Biochemist: The target is Helicobacter ATP synthase subunit delta. Its sequence is: MEEIIAKKYAHALIQCFKRDELEDLSNLFLQASQAFCVEKFRDMIHSPYMTKMEKKRLLIALFSDDEQVGAFLDLLIENKRIDIIPFVSSILERYLRALDNSYKAILYAPKNLDSSTISNITDSLSAKLGVKLHIEQSSTKVDGIRLAVQDLGIEVSFLKERFFDDLRSHILRSI

The starting minibinder is: NDFGFFSFSGGGFSEDEIILLQIYLFTEYIIHESKYSPENKKEYEEYKKELKKIIKKIIKNGKFTSLFSKEDLEDLIKLLD

Structure prediction before any mutation:
């Protein structure tokens, strides 16, 4: 439910603001989303004793005092939609990233690969996929490699010890 | 799923595309590991030799994809030299 509602509000922001303004706004939404991780902030913003004006003052401290931002916050407060802010943040980030043709990937390996190898993989796959990849590394207990490209739905993996056996078996089926 | 081969999702990439991506990643991985494991030099030379055979067979059979042209595969062979 909140994701569907957040999409409507995010779409309104995308229609109202220019690209560079959306970049600034997205950074502010990210900061505001981090405030929602703090219990004291959540208690204050959900308090039945806090007026709409007091809620606006608290939220303005996390955002700019821009007139359109203020109007957007008023809309959220009036409709009791403040809790969608983290979801709006996620949607704006993904939208701006897609406009930049930029995608996050995670490479799982038993040990981190050196920077030159990561650069080779990043540059080669970026060129092949026609995107800008940003590869983060994570360790795994599995003796193999897994590459997951966020938001493109791409996942490629293998186990080191089984690679040639699986590959030979597959080639025989395909030929 | 649990055998170390996964298909692309959302893009509809062919089985050949997935295999070539796996071959590419394995190539980069064994080149990296060969730098840092001189005690396993024989093992990594065998991996390189086997990979070159497989890539040459793929080229011979014309199994190119949108991500991997003939030239891309020839470049992988050079990388394994």
């Amino acid at each position: 439910m909140e994701e569907i509602i957040a999409k409507k509000y995010a779409h309104a922001l995308i229609q109202c603001f220019k690209r560079d303004e959306l970049e600034d706004l997205s950074n502010l939404f990210l900061q505001a989303s981090q405030a929602f991780c703090v219990e004291k902030f959540r208690d204050m913003i959900h308090s039945p004793y806090m007026t709409k004006m007091e809620k606006k003052r608290l939220l303005i401290a996390l955002f700019s005092d821009d007139e359109q931002v203020g109007a957007f916050l008023d809309l959220l407060i009036e409709n009791k939609r403040i809790d969608i802010i983290p979801f709006v943040s996620s949607i704006l980030e993904r939208y701006l990233r897609a406009l930049d043709n930029s995608y996050k990937a995670i490479l799982y390996a038993p040990k981190n690969l050196d920077s030159s190898t990561i650069s080779n993989i990043t540059d080669s796959l970026s060129a092949k996929l026609g995107v800008k990849l940003h590869i983060e590394q994570s360790s795994t207990k599995v003796d193999g490699i897994r590459l997951a490209v966020q938001d493109l739905g791409i996942e490629v993996s293998f186990l080191k010890e089984r690679f040639f056996d699986d590959l030979r078996s597959h080639i025989l089926r395909s030929i | 799923n649990d055998f170390g081969f996964f298909s692309f999702s959302g893009g509809g990439f062919s089985e050949d595309e997935i295999i070539l991506l796996q071959i590419y990643l394995f190539t980069e991985y064994i080149i990296h590991e060969s730098k840092y494991s001189p005690e396993n030099k024989k093992e990594y030379e065998e991996y390189k030799k086997e990979l070159k055979k497989i890539i040459k067979k793929i080229i011979k059979n014309g199994k190119f994809t949108s991500l991997f042209s003939k030239e891309d595969l020839e470049d992988l062979i050079k990388l394994l030299d």

Where do they meet?

Structural biologist: At two target helices and the neighbouring strands and loops. The binder has 81 residues, so every residue numbered above 100 is the target's. All structures and binding effects here are computed, and await experimental confirmation.

Biochemist: Binder Phe8 rests on Ile154, while Gln22, in the first helix, touches Val156 and hydrogen-bonds to Ser157's backbone. Briefly, how does p.Phe8Lys/p.Gln22Met affect binding?

Structural biologist: It leaves predicted binding about as is. Lys8 pairs backbones with Glu155, and Met22 lies against Val156 and Phe158, perhaps offsetting the lost hydrogen bond.

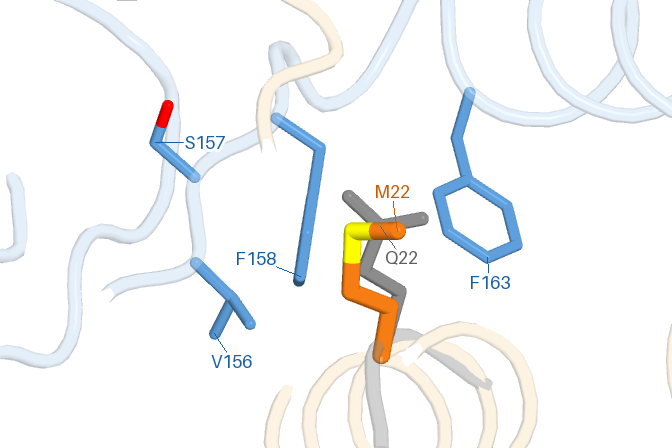
The p.Gln22Met change (old side chain gray, new orange) beside target Val156, Ser157 and Phe158 (blue). The close-ups each come from a single predicted structure, whose polar contacts are dashed; some don't hold up in repeat predictions, and the text doesn't count them.

Biochemist: Loop residue Phe5 touches Asp166; His32 meets Leu113, Asp114 and Thr117, bonding to Asp114's backbone. Up, down or flat after p.Phe5His/p.Gln22Asn/p.His32Ile?

Structural biologist: Far down, by prediction. His5's backbone bonds to Ser157, but Asn22 only grazes the target and Ile32 keeps just Leu113. Losing hydrogen bonds along the first helix may be responsible.

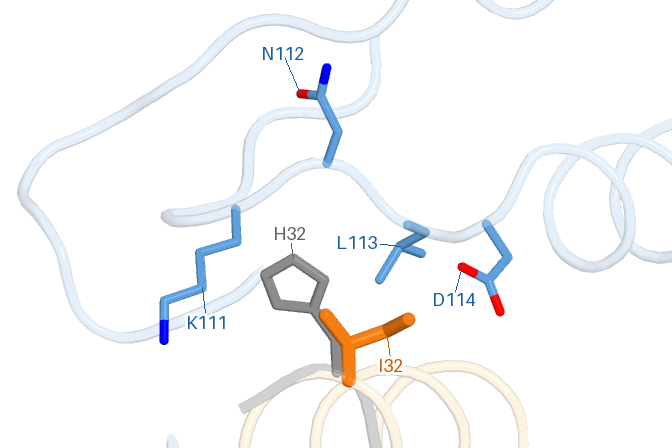
The p.His32Ile change near Leu113 and Asp114, poses overlaid.

Biochemist: Asp2 has no steady partner, while Tyr24 covers Ile121, Ser124 and Leu125 and bonds to Asn120's backbone. Does p.Asp2Val/p.Phe8Ile/p.Tyr24Ile reduce binding?

Structural biologist: Yes, it is predicted to. Val2 and Ile8 make little or no contact, and Ile24 retains only Leu125, probably lacking tyrosine's reach and hydroxyl.

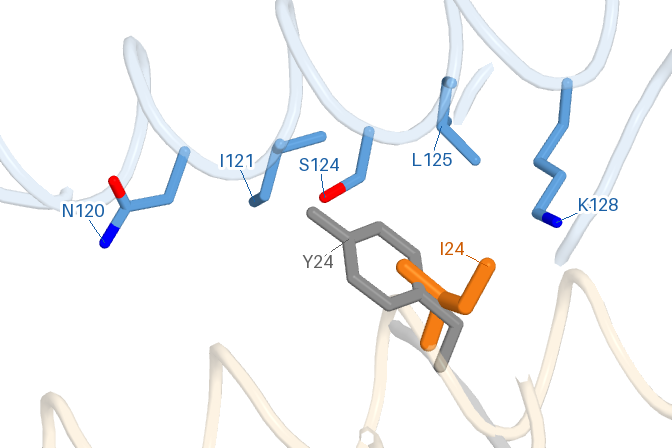
The p.Tyr24Ile change beside Asn120, Ile121 and Leu125.

Biochemist: Beside Phe8 in the strand, Ser9 bonds to Gly153's backbone. What happens in the p.Phe8Val/p.Ser9Asn variant?

Structural biologist: Modelled binding stays roughly put. Val8 merely brushes Glu155, and Asn9 Gly153, suggesting the old strand contacts contribute little.

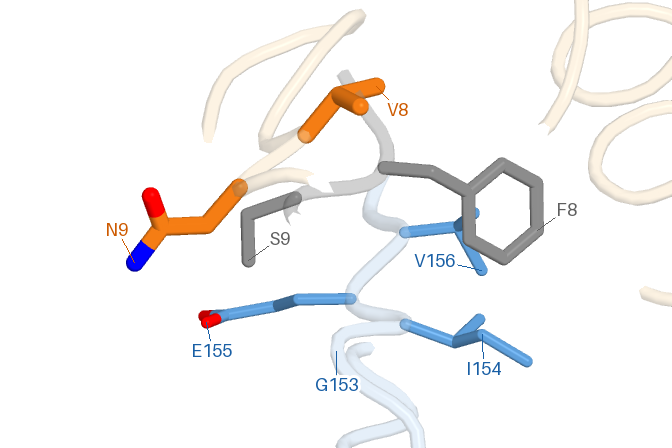
The p.Phe8Val/p.Ser9Asn changes near Gly153, Ile154 and Glu155.

Biochemist: Glu28 touches Ile121; loop residue Leu67 meets Leu129 and Lys128, its backbone bonding to the latter. How does p.Gln22Asn/p.Glu28Asp/p.Leu67Met alter binding?

Structural biologist: It sharply erodes predicted binding. Asn22 keeps glutamine's contacts and Asp28 adds a bond to Ser124, but Met67 loses Leu129, and Tyr24 loses Asn120 and Ile121. A looser hold on that target helix may contribute.

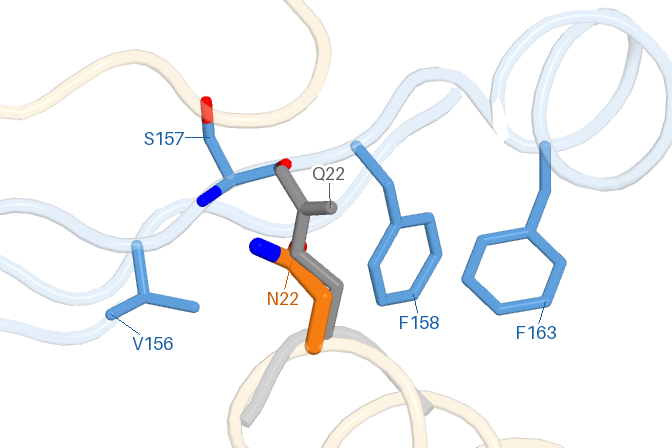
The p.Gln22Asn change beside Val156 and Ser157.

Biochemist: Asp72, in the third helix, forms a salt bridge with Lys128. Up, down or flat after p.Glu28Leu/p.Leu67Phe/p.Asp72Glu?

Structural biologist: Down, in the model. Glu72 keeps the bridge and Leu28 keeps Ile121, but Phe67 loses Leu129 and Tyr24 leaves Ile121 and Leu125, again suggesting disturbed packing.

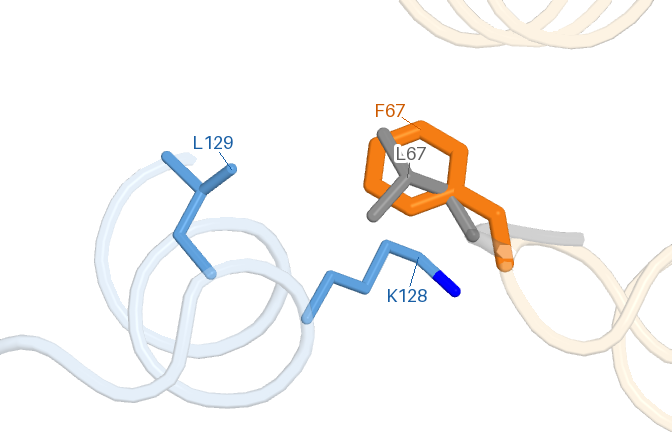
The p.Leu67Phe change beside Lys128 and Leu129.

Biochemist: Leu25 sits among Ile121, Leu147 and Val156, and Tyr29 against Leu113, Ile145 and Lys160. Does p.Phe5His/p.Leu25Lys/p.Tyr29Arg reduce binding?

Structural biologist: Yes, predicted binding falls steeply. No reliable arrangement emerges, so contacts cannot be read. This largely hydrophobic surface presumably resists burying positive charges.

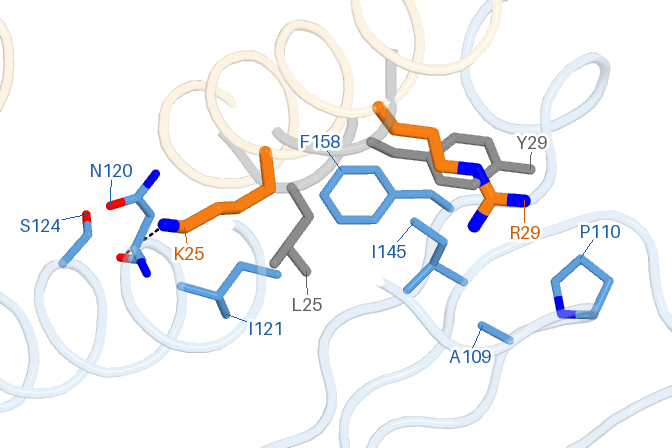
The p.Leu25Lys/p.Tyr29Arg changes with Ile121, Ile145 and Phe158.

Biochemist: Phe6 touches Ser157, His32 faces the Asp114 loop, and Ser66 has no steady contact. What happens with p.Phe6Lys/p.His32Asp/p.Ser66Lys?

Structural biologist: Binding is expected to rise, and all three changes carry forward in the best design so far. Lys6's backbone bonds to Ser157, while Lys66 stays free. Asp32 keeps histidine's contacts and adds a hydrogen bond to Thr117, and Glu33 bridges to Lys160. These gains may outweigh the two acids' repulsion from Asp114 and Asp143.

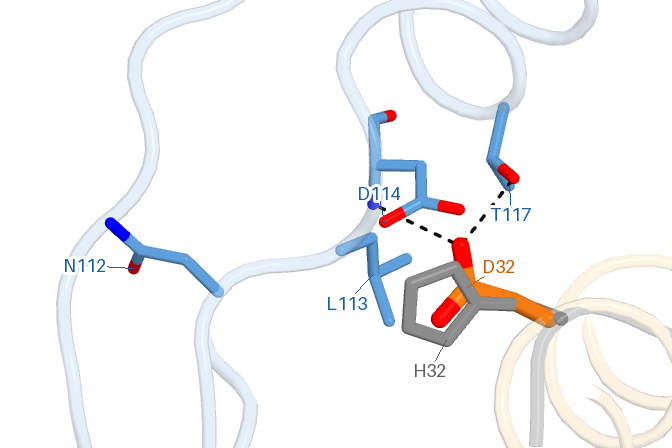
The p.His32Asp change beside Leu113, Asp114 and Thr117.

Biochemist: Now Gly4's backbone bonds to Ser157 and Phe158, Phe5 meets Phe163, Asp166 and Leu167, and Ser9 skims Gly153 and Glu155. How does p.Gly4Ala/p.Phe5Leu/p.Ser9Asn affect binding?

Structural biologist: Computed binding hardly moves. Ala4 and Leu5 disengage and Asn9 grazes Leu152, suggesting an adaptable N-terminal segment.

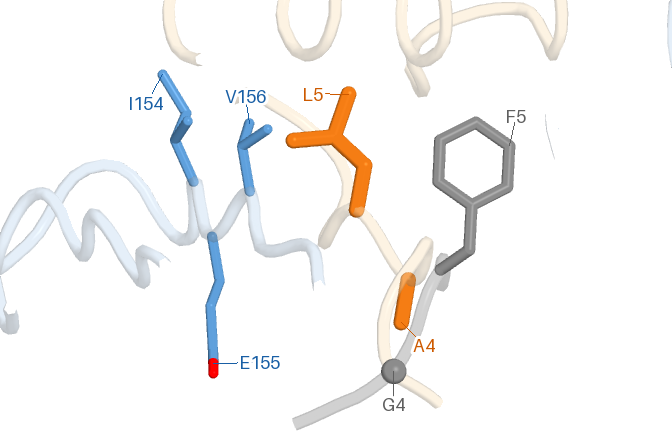
The p.Gly4Ala/p.Phe5Leu changes with Ile154, Glu155 and Val156, poses overlaid.

Biochemist: Phe3 covers a patch including Val142 and Ile145; Phe26 meets Phe158, Lys160, Phe163 and Phe164; Glu43 lacks a target partner. Up, down or flat after p.Phe3Glu/p.Phe26Met/p.Glu43Asp?

Structural biologist: About flat, by prediction. Neither new acid engages the target. Met26 retains Phe158 and Phe163, which may be enough hydrophobic contact.

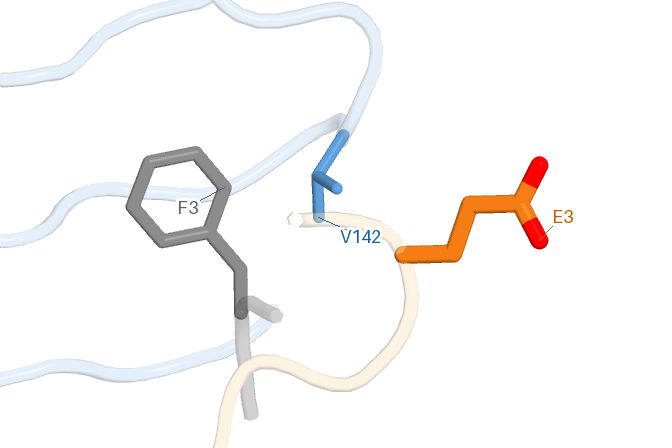
The p.Phe3Glu change with Val142, poses overlaid.

Biochemist: Tyr29 now touches Pro110, Leu113, Ile145, Phe158 and Lys160 and bonds to Asp143; Ser37 has no steady contact. Does p.Tyr29Trp/p.Ser37Asp reduce binding?

Structural biologist: No, it increases predicted binding, and both changes join the best design so far. Trp29 spreads across Pro110, Asp143, Gly144, Ile145, Phe158 and Lys160, while Gln22 and Leu25 gain Phe158. Asp37 stays unengaged, so the larger ring is the likelier cause, though it is not tested alone.

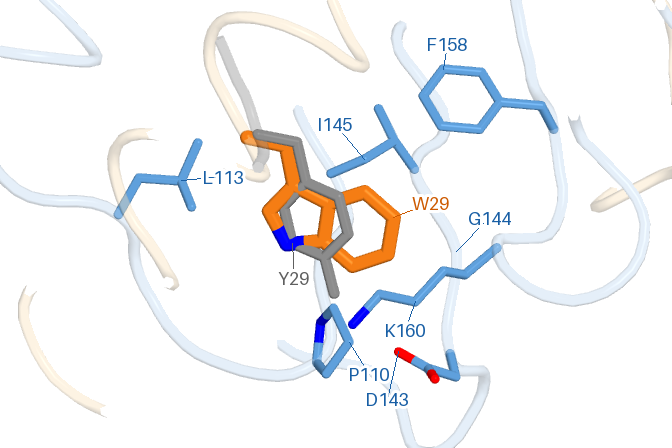
The p.Tyr29Trp change among Pro110, Ile145, Phe158 and Lys160.

Biochemist: Glu15 grazes His170, Ile19 lies on Leu167 and His170, and Asp32 bonds to Asp114's backbone and Thr117. What happens with p.Glu15Thr/p.Ile19Arg/p.Asp32Ile?

Structural biologist: Binding is expected to drop sharply. Thr15 is free, Arg19 trades Leu167 for Ile171, and Ile32 only touches Asp114, which loses its salt bridge with Lys35. Isoleucine's inability to replace those hydrogen bonds may matter, as may arginine's charge.

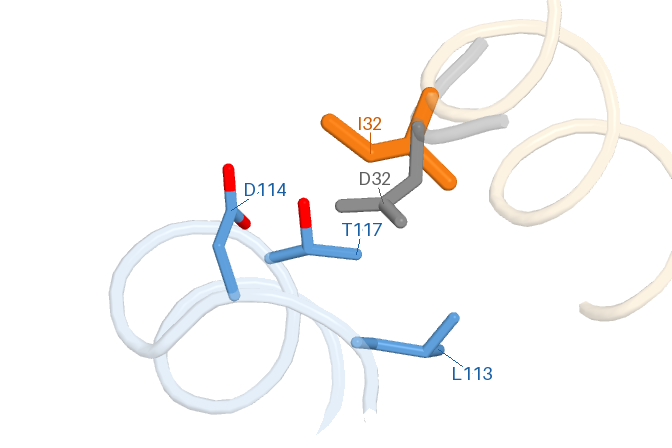
The p.Asp32Ile change beside Leu113, Asp114 and Thr117.

Biochemist: Ser7 now touches Arg162 and bonds to Asp166; Phe8 lies on Asp166, Leu167 and His170; Leu67 still meets Lys128 and Leu129. How does p.Ser7Gln/p.Phe8His/p.Leu67Asp alter binding?

Structural biologist: It erodes modelled binding. Gln7 bonds to His170, His8 shifts to Glu155, and Asp67 keeps only the backbone bond to Lys128. Lost hydrophobic packing is a plausible cause.

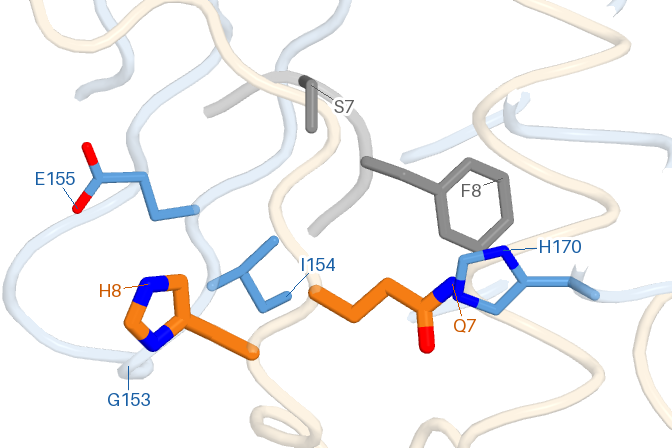
The p.Ser7Gln/p.Phe8His changes near Glu155 and His170, poses overlaid.

Biochemist: Phe5 now covers a patch including Tyr108 and Ile145, Glu15 skims His170, and Leu25 contacts Ile121, Ile145, Leu147, Val156 and Phe158. Up, down or flat after p.Phe5Met/p.Glu15Gly/p.Leu25Ile?

Structural biologist: Essentially flat, as computed. Met5 brushes Ser157 and Phe158, and Gly15 is free. Ile25 keeps Ile121 and Phe158, so staying hydrophobic may suffice.

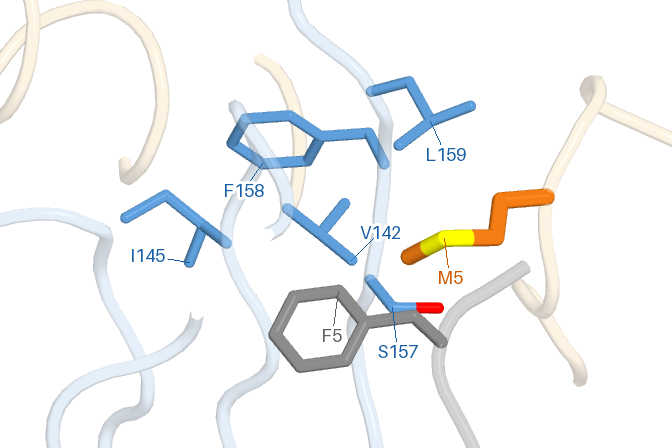
The p.Phe5Met change with Ile145, Ser157 and Phe158, poses overlaid.

Biochemist: With Phe8 on the Leu167 helix and Glu28 against Ile121, does p.Phe8Lys/p.Glu28Phe reduce binding?

Structural biologist: Yes, in the prediction. Lys8 pairs backbones with Glu155, and Phe28 covers Thr117, Asn120 and Ile121. Tyr24 loses Asn120 and Ile121, and Leu25 also loses Ile121, so the new ring may crowd its neighbours. Removing Phe8 could cost something too.

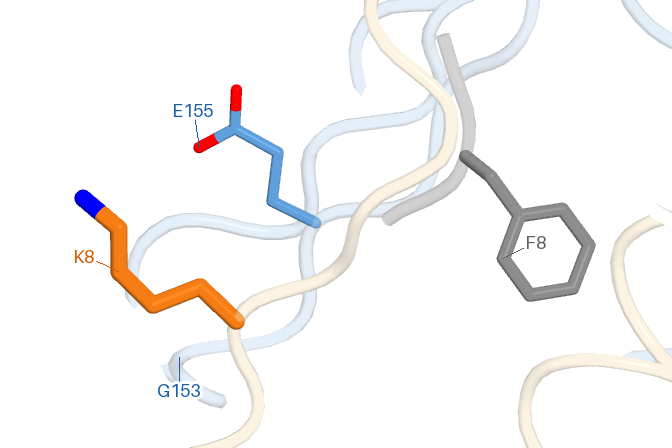
The p.Phe8Lys change near Gly153 and Glu155.

Biochemist: Which design comes out best?

Structural biologist: The one carrying p.Phe6Lys/p.Tyr29Trp/p.His32Asp/p.Ser37Asp/p.Ser66Lys, confidently modelled and predicted to bind better than the start: NDFGFKSFSGGGFSEDEIILLQIYLFTEWIIDESKYDPENKKEYEEYKKELKKIIKKIIKNGKFTKLFSKEDLEDLIKLLD

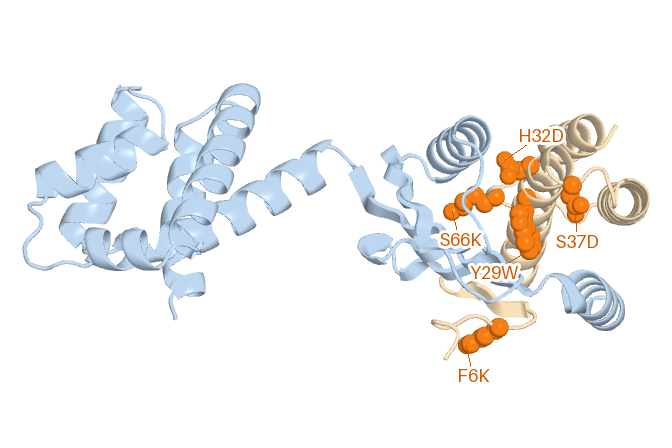
The final complex, with the target pale blue, the binder pale orange and the changed side chains as orange spheres.

Biochemist: What does this target want from a binder?

Structural biologist: The predictions favor a first helix with a hydrophobic middle: Tyr24 against Ile121 and Leu125, leucine or isoleucine at 25, phenylalanine or methionine at 26, and tryptophan at 29 by Ile145 and Phe158. Glutamine or methionine suits position 22. Around that core, they favor Asp32 hydrogen-bonding to Thr117 and Asp114's backbone, Ile19 on Leu167, and Leu67 reaching Leu129. The N-terminal loop tolerates many changes, though Phe8 may matter once it lies on Leu167.

They disfavor variants with positive charges at 19, 25 and 29, asparagine at 22, isoleucine at 24 or 32, or replacements at 28 and 67, which coincide with Tyr24 losing contacts. Every change comes in company, so each preference remains an inference.